Antibody substitutions at the surface of a tyrocidine synthase carrier domain

The surface covered by this antibody Fv was largely helical, mixing hydrophobic side chains with serines and charged residues. It belonged to a carrier domain of tyrocidine synthase 3 from Brevibacillus parabrevis. All structures and binding effects described here were computed, and none was measured.

Target sequence: APRNEWEAKLAAIWESVLGVEPIGVHDHFFELGGHSLKAMHVISLLQRSFQVDVPLKVLFESPTIAGLAPLVAAAR

Starting design: VH: QVQLQQPGAELVKPGASVKLSCKASGYTFTNYEMNWVKQRPGQGLEWIGNVLPKLGTINYNEKFKNKATLTVDTSSSTAYMQLSSLTSDDSAFYYCVRLDFNGFDYWGQGTLVTVSA VL: EIVMTQAAPSVPVTPGESVSISCRSSKSLLVGKDVLYLNWFLQRPGQSPQLLIYRGSNRASGVPDRFSGSGSETAFTLRTSRVEAEDVGVYYCMQFKELPFTFGSGTKLELK

Here is the predicted structure of the unmutated complex.
């Protein structure tokens, strides 16, 4: 379950992109059916919904909500 | 299968407002951004803005942010666009269109808004 | 904002000809190694636009294989071989890499 605001926001975006609910904060994006095109969609939605620019490589390097949330928060 | 249902036409007076609807079916409404596009008769296409229903987050084209107001009703899978302070420049077709990672894949048939005195 | 340019407002054609329609963007539409944030649409008379090509070169479902798309980061081409009457309409390119999303001004394909 999401533990803070950014984990909740990322969970909503991942649920939209992956079509899977609920998503645990330690679940691995690519094990849930993610791939590079869906990862690009996540990055695009972060930009459009929250005006946060995150390089695609960051999702590959930190593929869980728990790992990604502090990086997204810092990139504001 | 995927359908975006829009009323065909709206006749309105200058200075009034109109609220256009786009009822979605055949997919999970909350998972896809809904976009709105303007086309004056015989002219090109302009993006107005979008909404992601799962979060209620909205983006506007700066040209339209004092003209259009976008909302959604997730319980009825319906997106709305209100156009305010109507003038003849607002007479156009208005399309709703779904965005997925491949782009604008499904379009409504459009609502023709006619603003006349 | 990214400007999309379709230099030709119309292209007259004879049925059976092959035609190319060009589009240029003011910024690269490429993300990563091979994903172009570019759509091509056909708007037939009296209809809403229809997606023809996504990500630069992929045909949408139900689009005949006589349509193809190609292009680089900023220059894109839609081709149709053996033009048919149902191909008449206005062709638009669109970028969806950055907000605001923007369209080219359109290229009308008309029979001579």

The prefixes H: and L: mark the binder's heavy and light chains, each numbered sequentially rather than by an antibody convention. Residues without a prefix belong to the target.

In the starting model, heavy-chain loops lay against A12, E15, S16, L37, H41, L45, S49 and F50, and formed salt bridges with E21 and R48. The light chain met M40, S44 and R48. This design served as the first running best.

1. L:F101A was predicted to bring a large decline in affinity from the running best. The phenylalanine, in CDR-L3, had packed against R48, whereas the alanine variant could not be placed on the target with confidence. A broad ring can support the long arm of an arginine, and a methyl group was probably too small to do so.

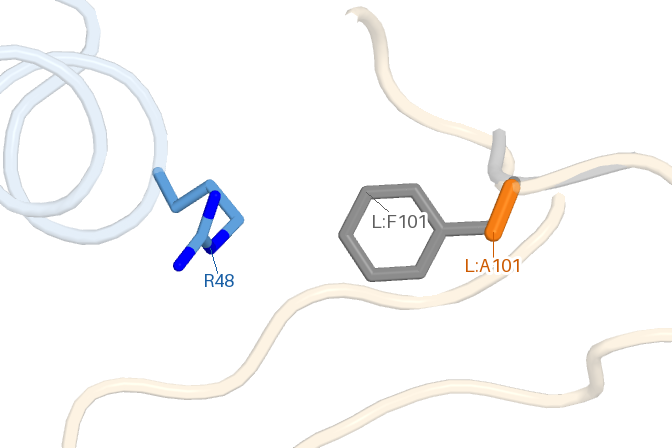
L:F101A is shown near R48, with the variant laid onto the earlier design's pose, the old side chain gray, the new one orange and target residues blue. The close-ups each come from a single predicted structure, whose polar contacts are dashed; a bond that most other predictions lack is treated as absent in the text.

2. For L:F96N, the computed effect on binding was strongly unfavorable. This CDR-L3 phenylalanine had made no steady contact with the target, so lost contacts could not explain why the variant lacked a reliable pose. The ring may have supported the binder's own loops in a way that a small polar amide could not.

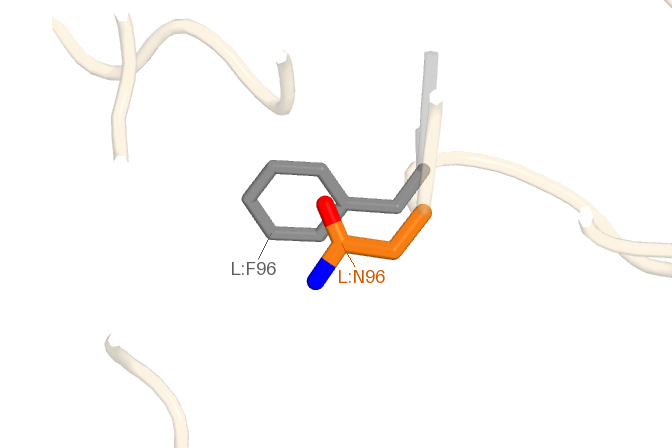
L:F96N is shown with no target residue close enough to be drawn.

3. When L:Y37R was introduced into the running best, predicted binding declined sharply. The CDR-L1 tyrosine had formed a hydrogen bond with S44, while arginine only grazed M40, H41 and S44. A flexible, charged chain seemed a poor replacement for an aromatic ring beside this mostly uncharged patch.

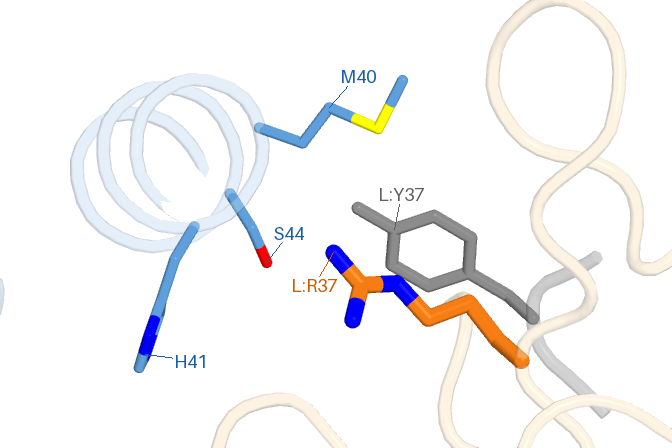
L:Y37R is shown with M40, H41 and S44.

4. H:F101M gave what was likely a better binder than the running best, according to the prediction. Both the old and new CDR-H3 side chains packed against L37 and H41, so the contacts alone did not explain the gain. Methionine is hydrophobic but more pliable than phenylalanine, and may have fitted the same surface more comfortably. The substitution was carried forward.

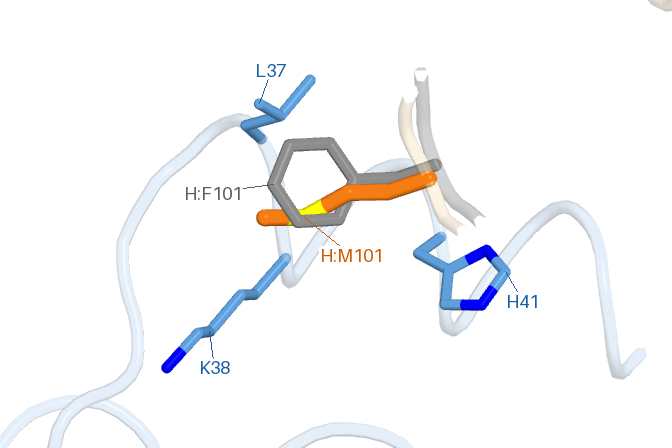
H:F101M is shown with L37, K38 and H41.

5. Variant H:L99Y had a lower predicted affinity than the running best. Leucine in CDR-H3 had only brushed R48, and tyrosine packed against H41 instead. The new contact evidently did not pay for some other cost, perhaps that of accommodating the ring's polar hydroxyl.

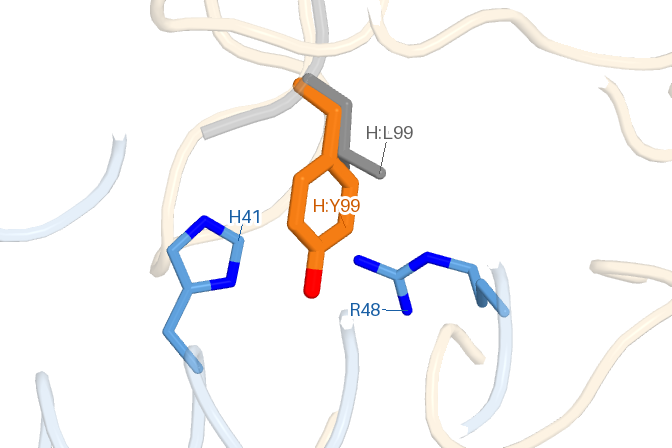
H:L99Y is shown with H41 and R48.

6. With H:T57I in place, the modelled binder underperformed the running best by a wide margin. The CDR-H2 threonine had both packed against S49 and hydrogen-bonded to it, and no dependable pose emerged with isoleucine. Since isoleucine retains the branched shape but lacks the hydroxyl, the loss of that bond was a plausible cause.

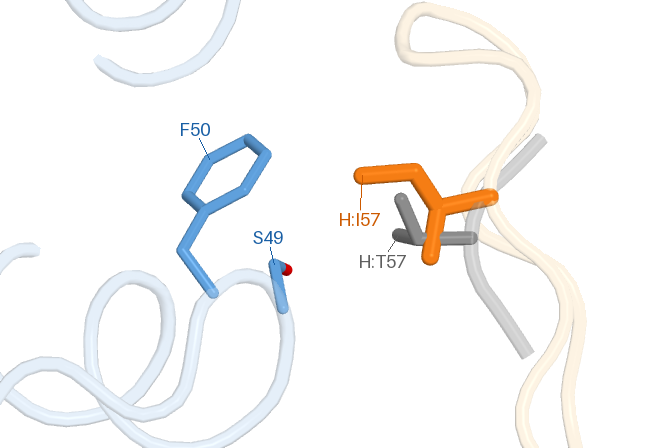
H:T57I is shown with S49 and F50.

7. The affinity computed for H:N31L fell far below that of the running best. Like asparagine, leucine at this CDR-H1 position packed against S16 and kept a backbone hydrogen bond to it. Elsewhere, however, H:E33 stopped packing against R48. A hydrophobic side chain may have suited this polar edge poorly and disturbed the seating of the loop.

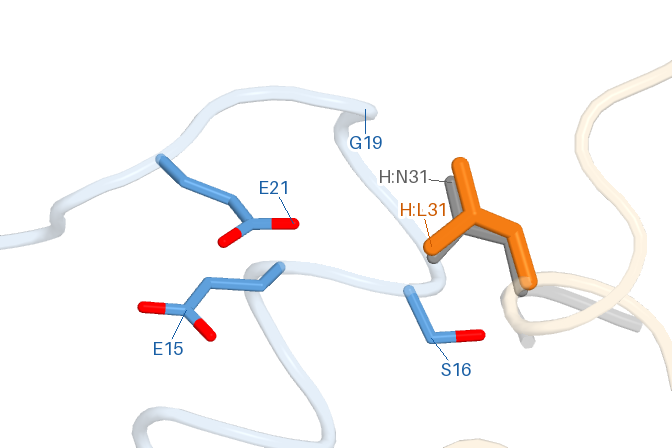
H:N31L is shown with E15, S16, G19 and E21.

8. The predicted effect of H:E33P on binding was highly unfavorable. The CDR-H1 glutamate had packed against L45 and R48 and formed a salt bridge with the latter, but the proline variant had no convincing placement. Proline both removes the charge and constrains the backbone, and either change could have been responsible.

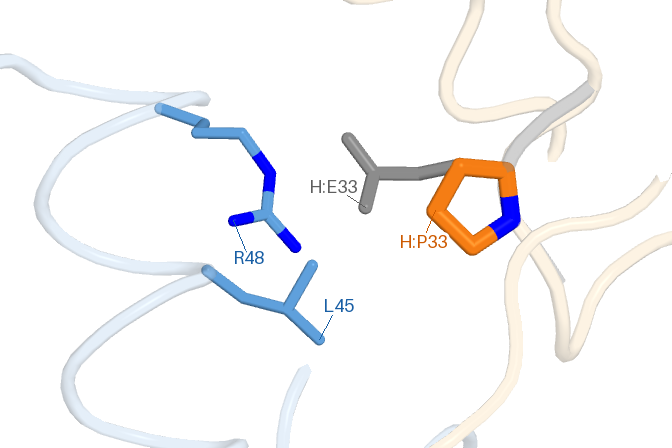
H:E33P is shown with L45 and R48, with the variant laid onto the earlier design's pose.

9. Introducing L:Y37T weakened modelled binding. In the running best at this stage, the tyrosine touched M40 and S44 only lightly, and threonine made no steady target contact. Together with the arginine result, this suggested that the position needed the reach and shape of the ring, which neither a short hydroxyl-bearing side chain nor a long charged one supplied.

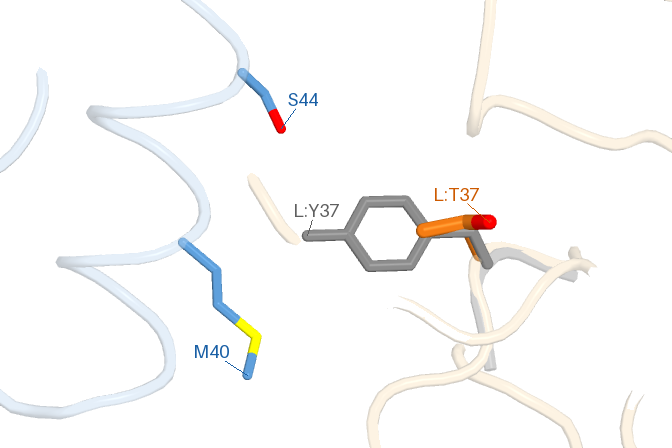
L:Y37T is shown with M40 and S44.

10. H:T57Q produced a binder expected to be much poorer than the running best. In place of threonine's packing and hydrogen bond at S49, there was again no trustworthy pose. Glutamine can form hydrogen bonds, so polarity alone appeared insufficient. Both substitutions at this position pointed to a need for a compact side chain with its hydroxyl close to the backbone.

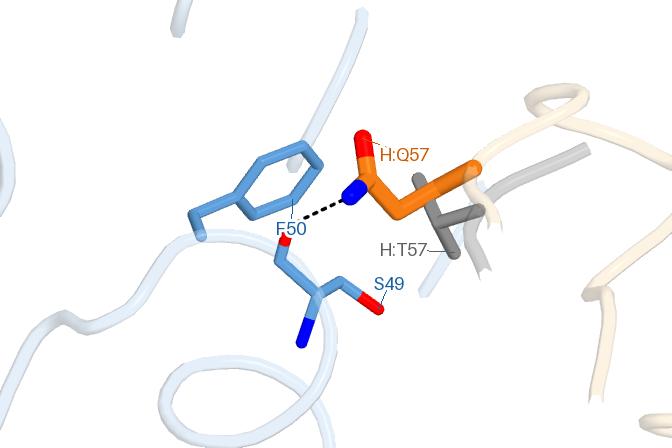
H:T57Q is shown with S49 and F50.

11. For variant L:G32Q, predicted target affinity was higher than for the running best. Glycine in CDR-L1 had scarcely reached M40, whereas glutamine packed against both M40 and L56. Nearby, L:Y37 also came to pack against M40. The methylene groups of glutamine probably covered this hydrophobic patch while its amide remained compatible with water. This candidate became the running best.

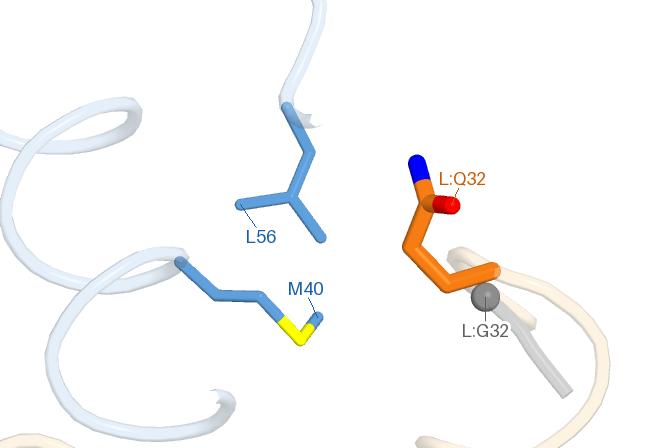
L:G32Q is shown with M40 and L56.

12. With H:L55I, the binder appeared to underperform the running best in computed binding. The CDR-H2 leucine had packed against A12, I13 and F50. Isoleucine kept A12 and F50 but lost I13, and H:E33 lost its packing against R48. Because the two side chains are isomers, the decline suggested that the position of the branch mattered in this hydrophobic patch.

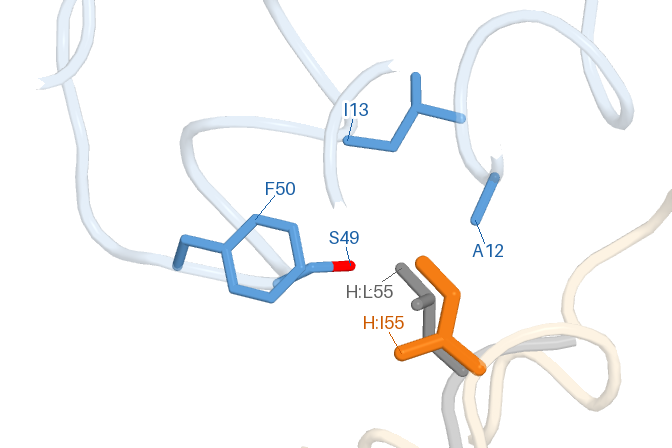
H:L55I is shown with A12, I13, S49 and F50.

13. H:K54R showed no clear departure from the running best in predicted affinity. Lysine in CDR-H2 had packed against A12, E15 and S16 and formed a salt bridge with E21. Arginine kept that bridge and the packing on A12 and E15, added a bridge to E15, and hydrogen-bonded to S16. A backbone hydrogen bond to S16 passed from H:N31 to H:T30, and H:L55 lost contact with I13. The gains and losses may have cancelled, and lysine was retained.

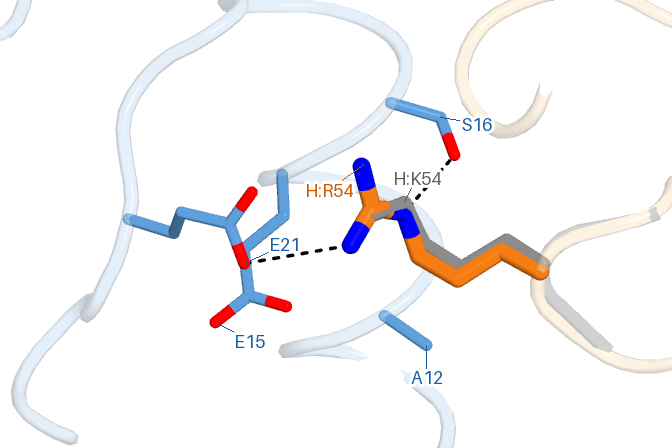
H:K54R is shown with A12, E15, S16 and E21.

14. The reversion H:M101F had an unfavorable computed effect on binding. Methionine in the running best packed against L37, K38 and H41, while phenylalanine reached only L37 and H41. The result agreed with candidate 4 and supported the inference that a flexible chain followed this surface better than a rigid ring. Methionine stayed.

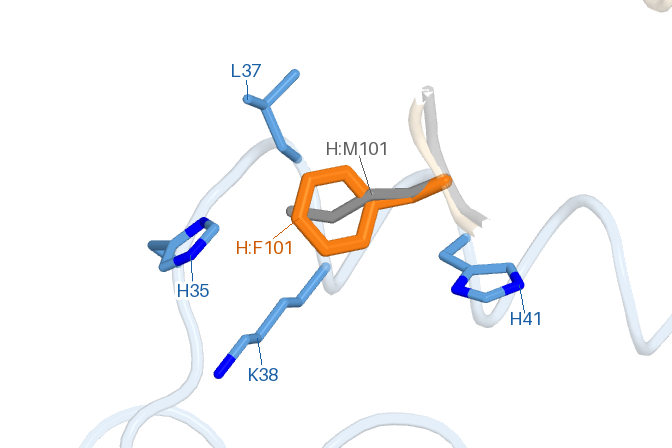
H:M101F is shown with L37, K38 and H41.

15. When H:N31L was introduced again, now alongside L:Q32, predicted binding declined steeply. Leucine preserved asparagine's contacts with S16 and added packing against E15. However, packing was lost between H:E33 and R48, H:K54 and S16, and H:L55 and I13. As in candidate 7, the cost seemed to lie in a disturbance of the surrounding interface.

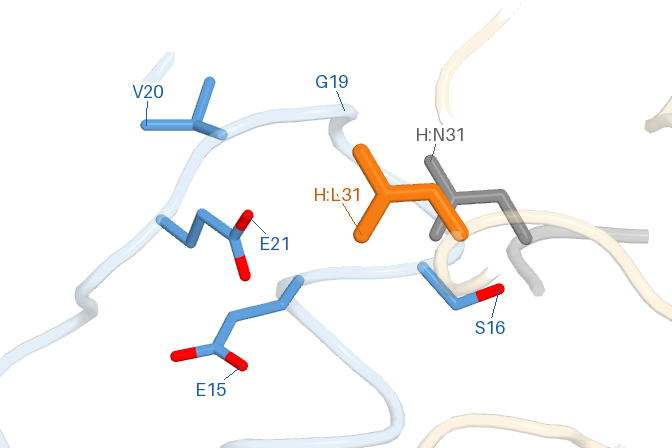
H:N31L is shown with E15, S16, G19, V20 and E21.

16. H:D100G was modelled as a poorer binder than the running best. Aspartate and glycine at this CDR-H3 position both made only glancing contact with H41, although H:L55 lost its packing against I13 in the variant. The local contacts offered little explanation. Glycine may have loosened the loop that presented the adjacent H:M101.

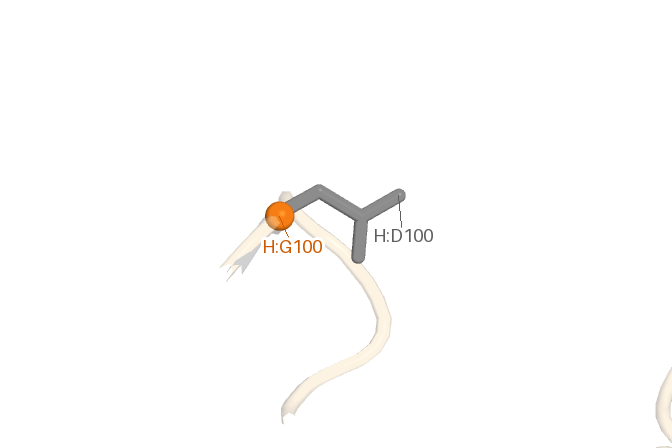
H:D100G is shown with no target residue close enough to be drawn.

17. The predicted affinity of variant H:L99F was similar to that of the running best. Phenylalanine exchanged leucine's faint contact with R48 for packing against H41, and H:N59 gained packing against R48. Comparison with candidate 5 hinted that a ring was tolerated here and that tyrosine's hydroxyl had been the liability, although the two were tested in different backgrounds. Leucine was kept.

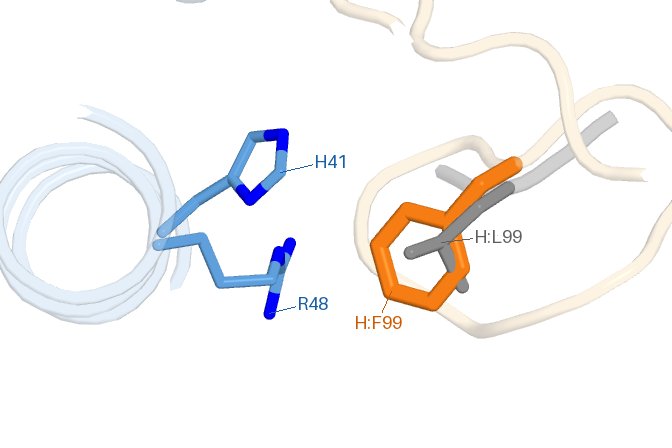
H:L99F is shown with H41 and R48.

18. With H:L52F in place, the binder was predicted to outbind the running best. Leucine in CDR-H2 had lain at the limit of contact with S16, L45 and S49. Phenylalanine packed against S16 and L45, although H:K54 gave up its packing against E15. The larger ring probably filled space that leucine had left open, and the substitution was adopted.

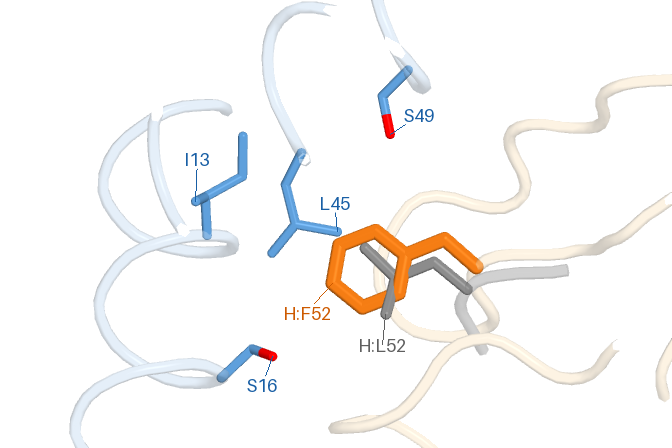
H:L52F is shown with I13, S16, L45 and S49.

The best design overall combined H:F101M, L:G32Q and H:L52F. It had a confidently modelled interface and was predicted to bind far better than the starting design.

Final design: VH: QVQLQQPGAELVKPGASVKLSCKASGYTFTNYEMNWVKQRPGQGLEWIGNVFPKLGTINYNEKFKNKATLTVDTSSSTAYMQLSSLTSDDSAFYYCVRLDMNGFDYWGQGTLVTVSA VL: EIVMTQAAPSVPVTPGESVSISCRSSKSLLVQKDVLYLNWFLQRPGQSPQLLIYRGSNRASGVPDRFSGSGSETAFTLRTSRVEAEDVGVYYCMQFKELPFTFGSGTKLELK

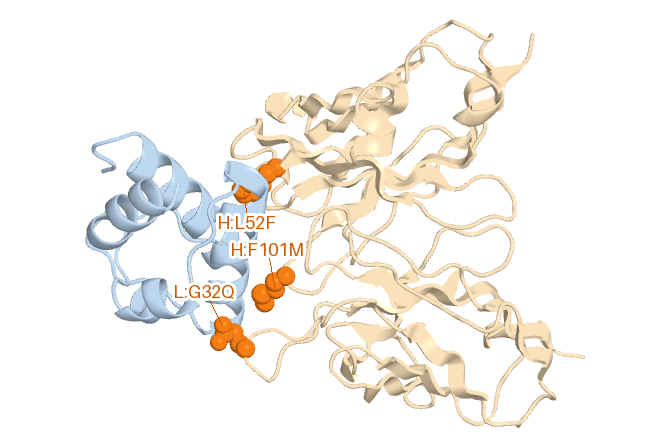
The whole final complex is shown with the target pale blue, the binder pale orange and the side chains that differ from the start as orange spheres.

The predictions favored a binder that kept a few polar anchors. These were an acidic H:E33 paired with R48, a small hydroxyl-bearing H:T57 bonded to S49, and the polar H:N31 beside S16. Either lysine or arginine served at H:54, opposite E21. R48 was further held by the aromatic L:F101, by L:L99, and by a hydrogen bond from H:N59 to its backbone, though the last two residues were never varied.

Around these anchors, the predictions favored closely fitted packing: leucine at H:55 against A12, I13 and F50, phenylalanine at H:52 against S16 and L45, and a flexible methionine at H:101 against L37 and H41. The patch at M40 and L56 suited glutamine at L:32, with tyrosine at L:37 also covering M40.

The computed results argued against making the polar anchors hydrophobic, lengthening H:T57, replacing the light-chain aromatics with small or charged residues, and placing tyrosine at H:99. They also favored keeping L:F96 and H:D100, which hardly met the target but may have shaped the loops. Additional contacts were no guarantee of better predicted binding, particularly when neighboring residues lost theirs.